The target is bacterial holo-[acyl-carrier-protein] synthase.

Target sequence: MIIGTGIDLVDIPRFERTLERTPRLLQRLFAPSERTLRLASLAARYAAKEALIKALGGSDGVHWTEIEIASEPSGRPVFVLSGSTAAVVAERGITSLHLSMSHDAGLATAFVVAEGAPL

Starting nanobody binder, numbered sequentially along the chain: QVQLVESGGGLVQPGGSLRLSCAASGFTFKEYLMTWVRQAPGKGPEWIATIFFRGKTNWADSTKGRFTISRDNAKNTLYLQMTSLKPEDTALYYCARGSVVDFDEDNSPYRGPGTQVTVSS

Computed backbone of the complex, before any changes:
């Protein structure tokens, strides 16, 4: 059963300017391992984390640095959640998260489907 | 295949100046944040400054105002201009790809072997 969906679209040049204006934002939004990624990859991960929060309904207890994105051997992106964010996802009855990401034409986008049994 | 190679270190007197260079290859340099880190003998790594894609900078307090970070995206080169050098600035200076404000060796991004800076009379 689909619990929720989320989509987000990020203008990469605008995202770059936002990071430059507020350097502490990098540390608030990204885990240390993510901060070494190129601009387009950072923008795509920002979109993925926004899309996840939308799929959750914008709930309390979510921390951005607890949302990591890994690659399976196939190259497919997957969420790796920790801390209170993992607990929030489990409390919502979510058993599966599906993530797709893309970037083109100066935009990054992500789409999230949350599956499980509603509580 | 990612390589970062620092140069420009050496022995200088207190109050002197040096310009460090970091030559980058094996990746699209302009797409990454770049960082200078230093490590004094017997101490952990110390972040100096991070430079954003188009040249905006973020600095550690200890070197703010004495050092200038810059990049040349056409030459794939990162720079650190150091002035008013003090004995406390004696360290091995590394460049690194990305922001490494909370640098540690287990989460170390790609970095160079470093260039030694020694400030002594």

All structures and binding outcomes here are predictions from modeled complexes, not measurements.

The first trial makes the substitution Tyr32Ala in the binder's CDR1 loop, where the tyrosine rests against target Leu37 and Arg38. Were the binder to take on Tyr32Ala, the predicted result would be a large loss of binding. The variant has no reliable placement on the target, probably because a methyl group cannot cover the surface that the ring covers. The starting design is kept.

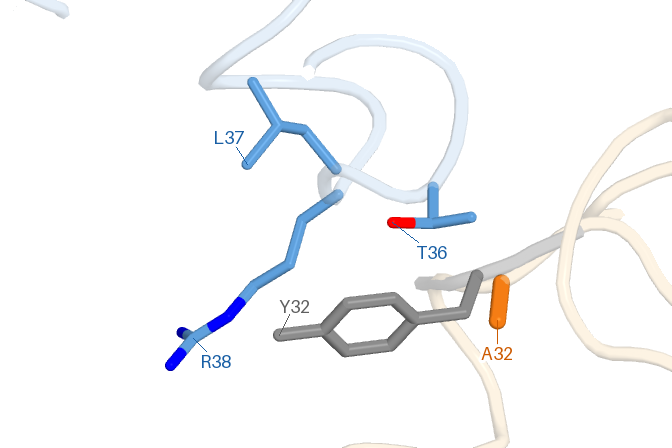
Binder Tyr32Ala beside target Thr36, Leu37 and Arg38, with the old side chain gray, the new one orange and target residues blue. Each close-up shows one of several predicted models, with close polar atoms joined by dashes; only those that persist from model to model count as bonds in the text.

The second trial pairs Leu33Trp in CDR1 with Asp102Phe in CDR3. Binder Leu33 lies against target Leu26, while Asp102 only grazes target Arg35. With these substitutions, the modeled binder holds the target far less firmly, and both are dropped. No convincing complex emerges. Either ring might crowd the interface, but their effects cannot be separated.

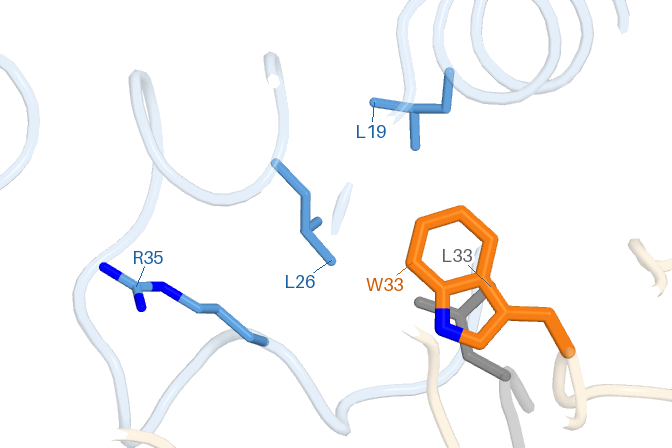
Binder Leu33Trp with target Leu19, Leu26 and Arg35.

The third trial is Phe53Trp in CDR2, where the phenylalanine touches target Glu16 and Leu39. The prediction is that Phe53Trp strengthens binding. Tryptophan keeps those contacts and adds target Leu19, Glu20 and Leu42, while its backbone forms a hydrogen bond to Glu20. The larger indole ring seems to cover this leucine-rich helical surface more fully. The variant becomes the best design so far.

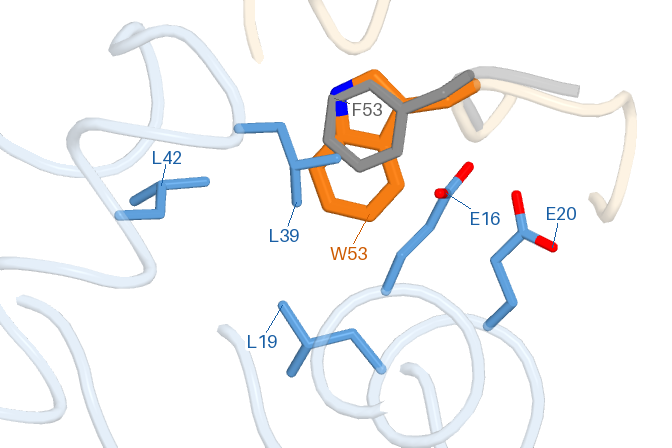
Binder Phe53Trp with target Glu16, Leu19, Glu20, Leu39 and Leu42.

The fourth trial applies Tyr32Ala to the binder carrying Trp53, in which Tyr32 contacts target Thr36, Leu37 and Arg38. Binding to the target drops sharply, per the model, and the tyrosine stays. Again the binder finds no dependable position, which suggests that the added contacts in CDR2 cannot make up for a missing ring in CDR1.

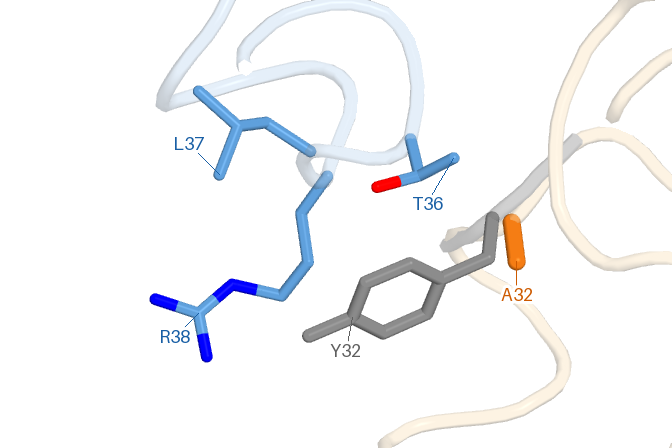
Binder Tyr32Ala near target Thr36, Leu37 and Arg38.

The fifth trial combines Arg54Tyr in CDR2 with Val101Trp in CDR3. Binder Arg54 lies along target Glu16 and Glu20, forming a salt bridge with the former and a hydrogen bond from its backbone to the latter. Val101 has no consistent target partner. Were the binder to adopt both substitutions, the expected result would be much weaker binding, so neither is kept. The bound arrangement becomes uncertain. Losing a positive charge beside the glutamates is a plausible cause, though the added tryptophan may also matter.

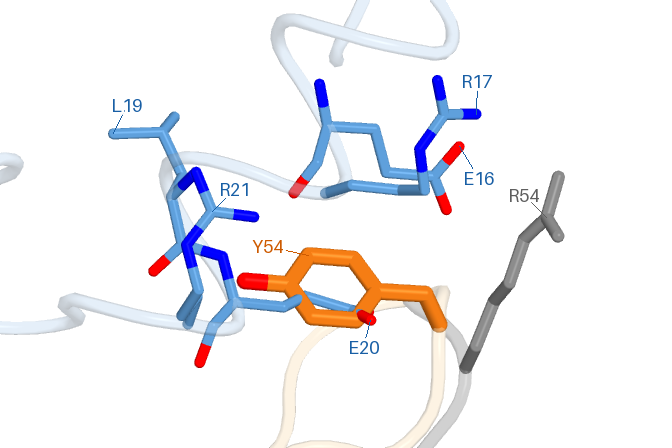
Binder Arg54Tyr, laid onto the earlier design's pose, with target Glu16, Arg17, Leu19, Glu20 and Arg21.

The sixth trial makes Gly98Met in CDR3, where the glycine lightly brushes target Arg35 and Thr36. With Gly98Met, the binder is predicted to grip the target far less firmly, and glycine remains. There is no trustworthy complex to inspect. Having no side chain, glycine permits close approach and unusual backbone angles, and this loop may depend on either.

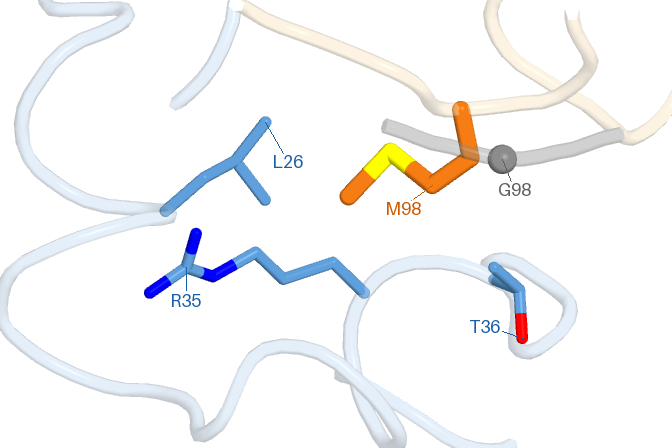
Binder Gly98Met with target Leu26, Arg35 and Thr36.

The seventh trial, Tyr32Asn, puts a small polar amide in place of the binder ring that covers target Thr36, Leu37 and Arg38. The expectation from modeling is that Tyr32Asn greatly weakens binding, and it is set aside. The variant lacks a well-defined placement. Asparagine can form hydrogen bonds as tyrosine does, but it probably offers too little surface to this target loop.

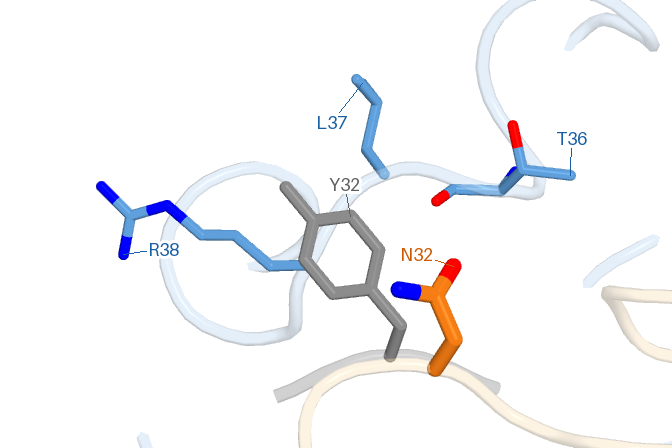
Binder Tyr32Asn with target Thr36, Leu37 and Arg38.

The eighth trial is Gly98Tyr, at the binder glycine that just reaches target Arg35 and Thr36. Computed binding falls steeply, leaving the best design so far unchanged. As with methionine, the binder cannot be placed with any certainty. A flexible chain and an aromatic ring fare alike, which points to limited room or a backbone shape that needs glycine.

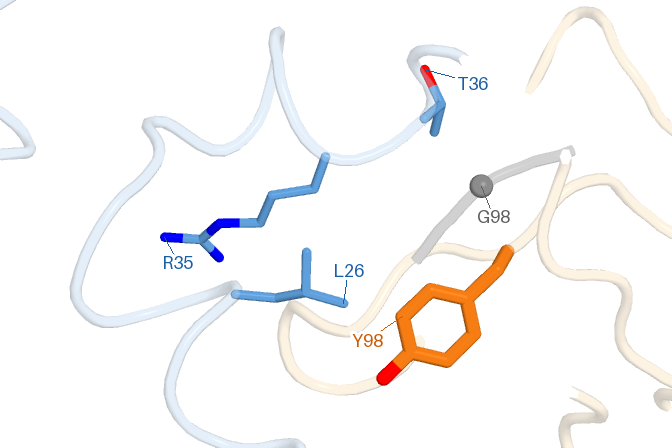
Binder Gly98Tyr with target Leu26, Arg35 and Thr36.

The ninth trial makes Arg54Trp alone, replacing the binder arginine that pairs with target Glu16 and also contacts Glu20. Were the binder to take on Arg54Trp, a large loss of binding would be predicted, so arginine is retained. No clear binding mode appears. This time the loss belongs to position 54, and it supports the inference that this acidic patch prefers a positive charge to a neutral ring.

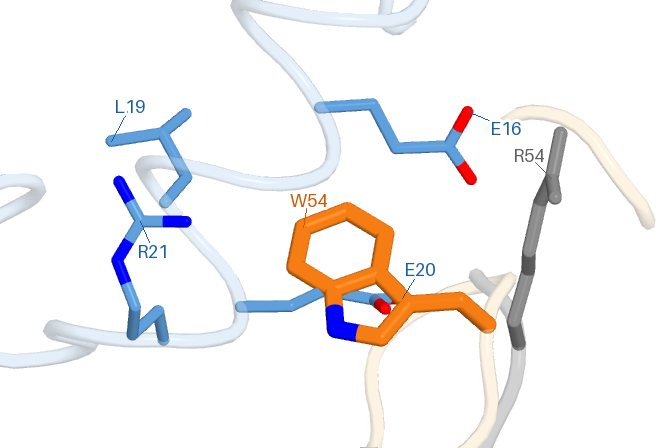
Binder Arg54Trp, laid onto the earlier design's pose, with target Glu16, Leu19, Glu20 and Arg21.

The tenth trial is Tyr32Trp, which enlarges the binder ring lying against target Thr36, Leu37 and Arg38. With Tyr32Trp, the modeled binder holds the target much less firmly, and the substitution is discarded. The complex is again poorly defined. Since alanine, asparagine and tryptophan all fall short, the site appears to suit tyrosine's particular size and shape.

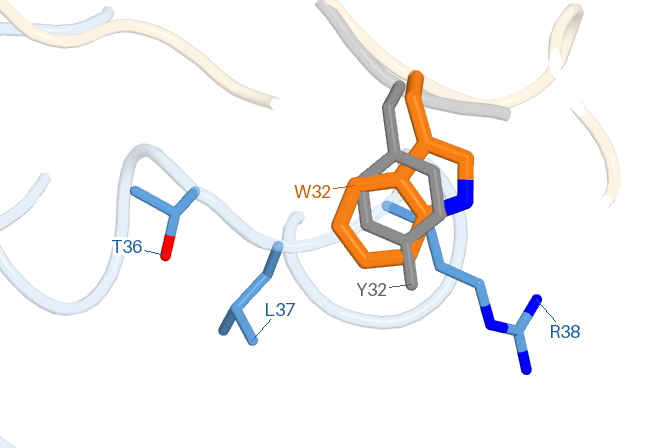
Binder Tyr32Trp with target Thr36, Leu37 and Arg38.

The eleventh trial, Phe52Tyr, adds a hydroxyl to a CDR2 ring that touches target Leu19, Glu20 and Pro23. The prediction is that Phe52Tyr leaves binding about the same, so phenylalanine stays. Tyrosine still meets Leu19 and Glu20, but trades packing against Pro23 for a hydrogen bond to that residue's backbone. The new bond may only repay the lost packing and the cost of taking a hydroxyl out of water.

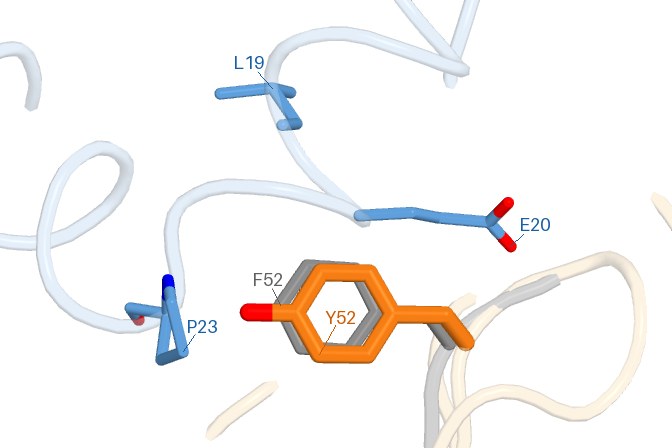
Binder Phe52Tyr with target Leu19, Glu20 and Pro23.

The twelfth trial makes Ser99Tyr in CDR3, where the serine shares a backbone-to-backbone hydrogen bond with target Arg35. Binding to the target rises, per the model. Tyrosine preserves that bond and lays its side chain against target Leu26, Gln27 and Arg35. Elsewhere, binder Phe52 gains contact with target Leu26, while binder Trp53 loses its backbone hydrogen bond to target Glu20. The added packing likely outweighs that loss, and Tyr99 joins Trp53 in the best design so far.

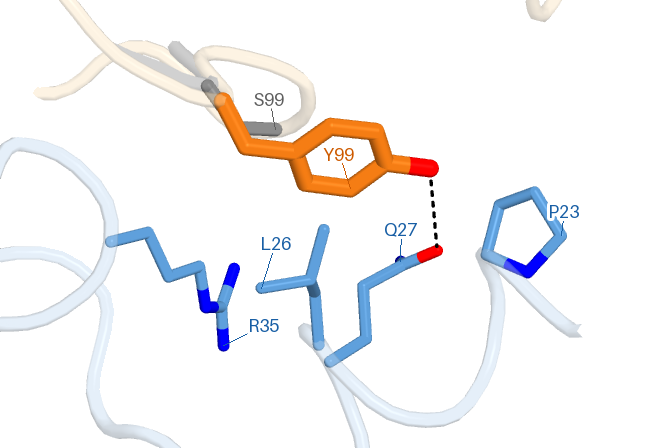
Binder Ser99Tyr with target Pro23, Leu26, Gln27 and Arg35.

The thirteenth trial combines Tyr99Arg and Val101Leu. Binder Tyr99 contacts target Leu26, Gln27 and Arg35, and binder Val101 now touches Gln27 too. Were the binder to accept this pair, the computed result would be a large loss of binding, so neither is carried forward. Arginine keeps the backbone bond and the Leu26 contact and hydrogen-bonds to Gln27, but gives up the ring's packing against Gln27 and Arg35. Leucine touches Gln27 as valine does, and binder Phe52 loses target Leu26. Reduced packing and a positive charge near target Arg35 could explain the decline, although neither substitution is tested alone.

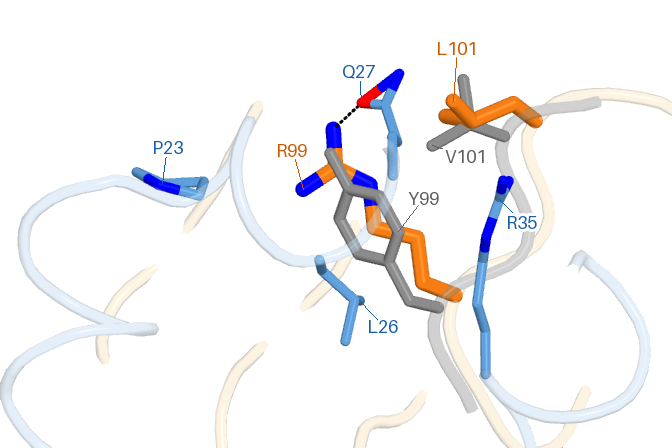
Binder Tyr99Arg and Val101Leu with target Pro23, Leu26, Gln27 and Arg35.

The fourteenth trial is Leu33Phe, at the CDR1 leucine that meets target Leu26. With Leu33Phe, the binder is expected to hold the target far less firmly, and leucine is kept. Phenylalanine retains Leu26 and reaches target Leu42, but binder Trp53 loses that same Leu42 contact. Binder Asn58 and Tyr99 also stop packing against target Pro23 and Gln27, respectively. The bigger residue seems to displace its neighbors, which would also fit the earlier variant containing Leu33Trp.

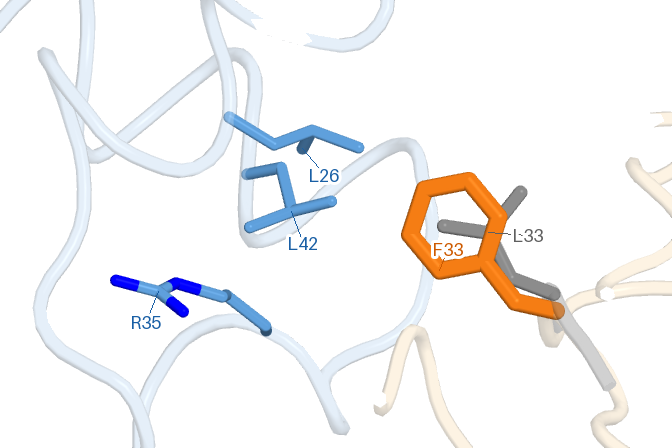
Binder Leu33Phe with target Leu26, Arg35 and Leu42.

The fifteenth trial makes Gly98Tyr with Tyr99 now beside it; the binder glycine still only skims target Arg35 and Thr36. The model's estimate is that Gly98Tyr greatly weakens binding, so glycine stays. The new ring settles against target Pro32, Arg35 and Thr36, but binder Tyr99 loses both its backbone hydrogen bond and its packing with Arg35. A bulky side chain at position 98 probably shifts the loop, gaining contacts at the expense of more useful ones.

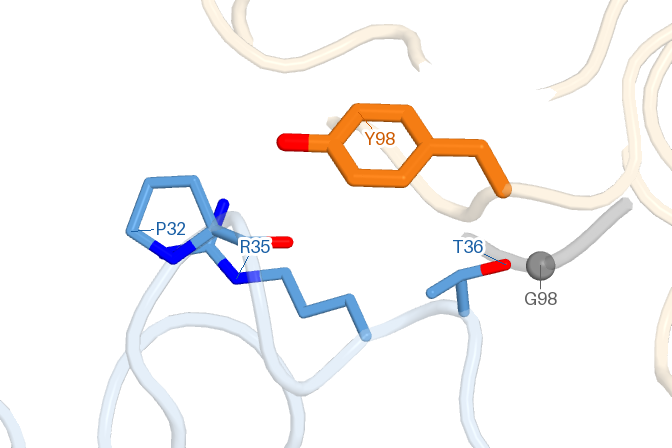
Binder Gly98Tyr with target Pro32, Arg35 and Thr36.

The sixteenth trial pairs Lys56Ser and Asn58Asp in CDR2, where the lysine leans on target Glu20 and the asparagine on target Pro23. Predicted binding rises, and both substitutions are kept. Ser56 stays against Glu20 and hydrogen-bonds to its side chain and backbone, while Asp58 forms a salt bridge with target Arg24. The backbones of binder Trp53 and Trp59 gain hydrogen bonds to target Glu20 and Arg24, respectively. Binder Arg54 gains packing against Glu20 as binder Phe52 loses it. A closer polar fit along this helix is the likely reason, though the credit cannot be divided between the substitutions.

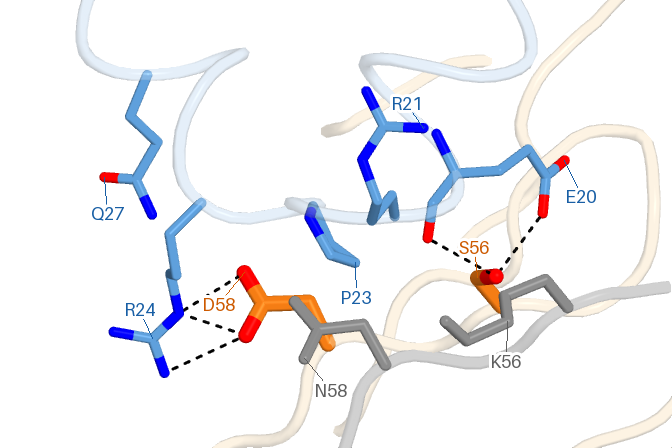
Binder Lys56Ser and Asn58Asp with target Glu20, Arg21, Pro23, Arg24 and Gln27.

The best design overall carries Phe53Trp, Lys56Ser, Asn58Asp and Ser99Tyr. It is predicted to bind far better than the starting design, and its interface is modeled with confidence.

Final sequence: QVQLVESGGGLVQPGGSLRLSCAASGFTFKEYLMTWVRQAPGKGPEWIATIFWRGSTDWADSTKGRFTISRDNAKNTLYLQMTSLKPEDTALYYCARGYVVDFDEDNSPYRGPGTQVTVSS

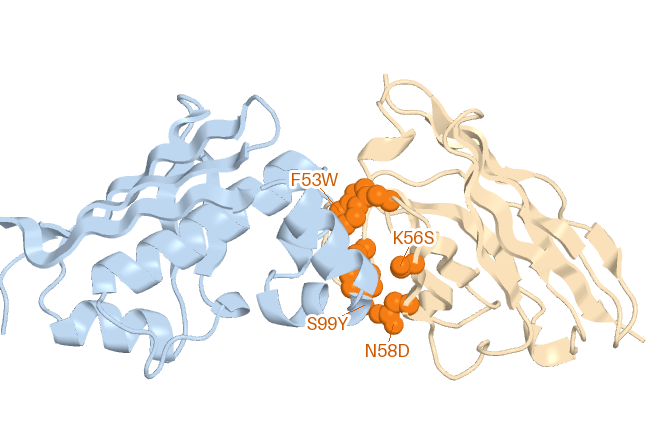
The whole final complex, with the target pale blue, the binder pale orange and the side chains that differ from the start shown as orange spheres.

Against this target, the predictions favor a binder with well-fitted hydrophobic side chains and polar partners around them. Tryptophan at binder position 53 spans target Leu19, Leu39 and Leu42, while leucine at 33 and tyrosine at 99 cover target Leu26. Position 52 accepts phenylalanine or tyrosine about equally. Along the target's loop, the favored arrangement has binder Tyr32 against Leu37 and Arg38, and glycine at 98 beside the backbone bond from position 99 to target Arg35.

The predictions also favor complementary charges: binder Arg54 opposite target Glu16, and binder Asp58 opposite target Arg24, the latter together with a small hydrogen-bonding serine at 56 facing target Glu20. Binder Glu31 pairs with target Arg38 and bonds to the backbone of Leu39, though no trial tests its importance. The changes to avoid are replacing Tyr32, adding bulk at 33 or 98, exchanging Arg54 for an aromatic residue, and combining Tyr99Arg with Val101Leu. Larger side chains are favored where they add packing while leaving most neighboring contacts intact.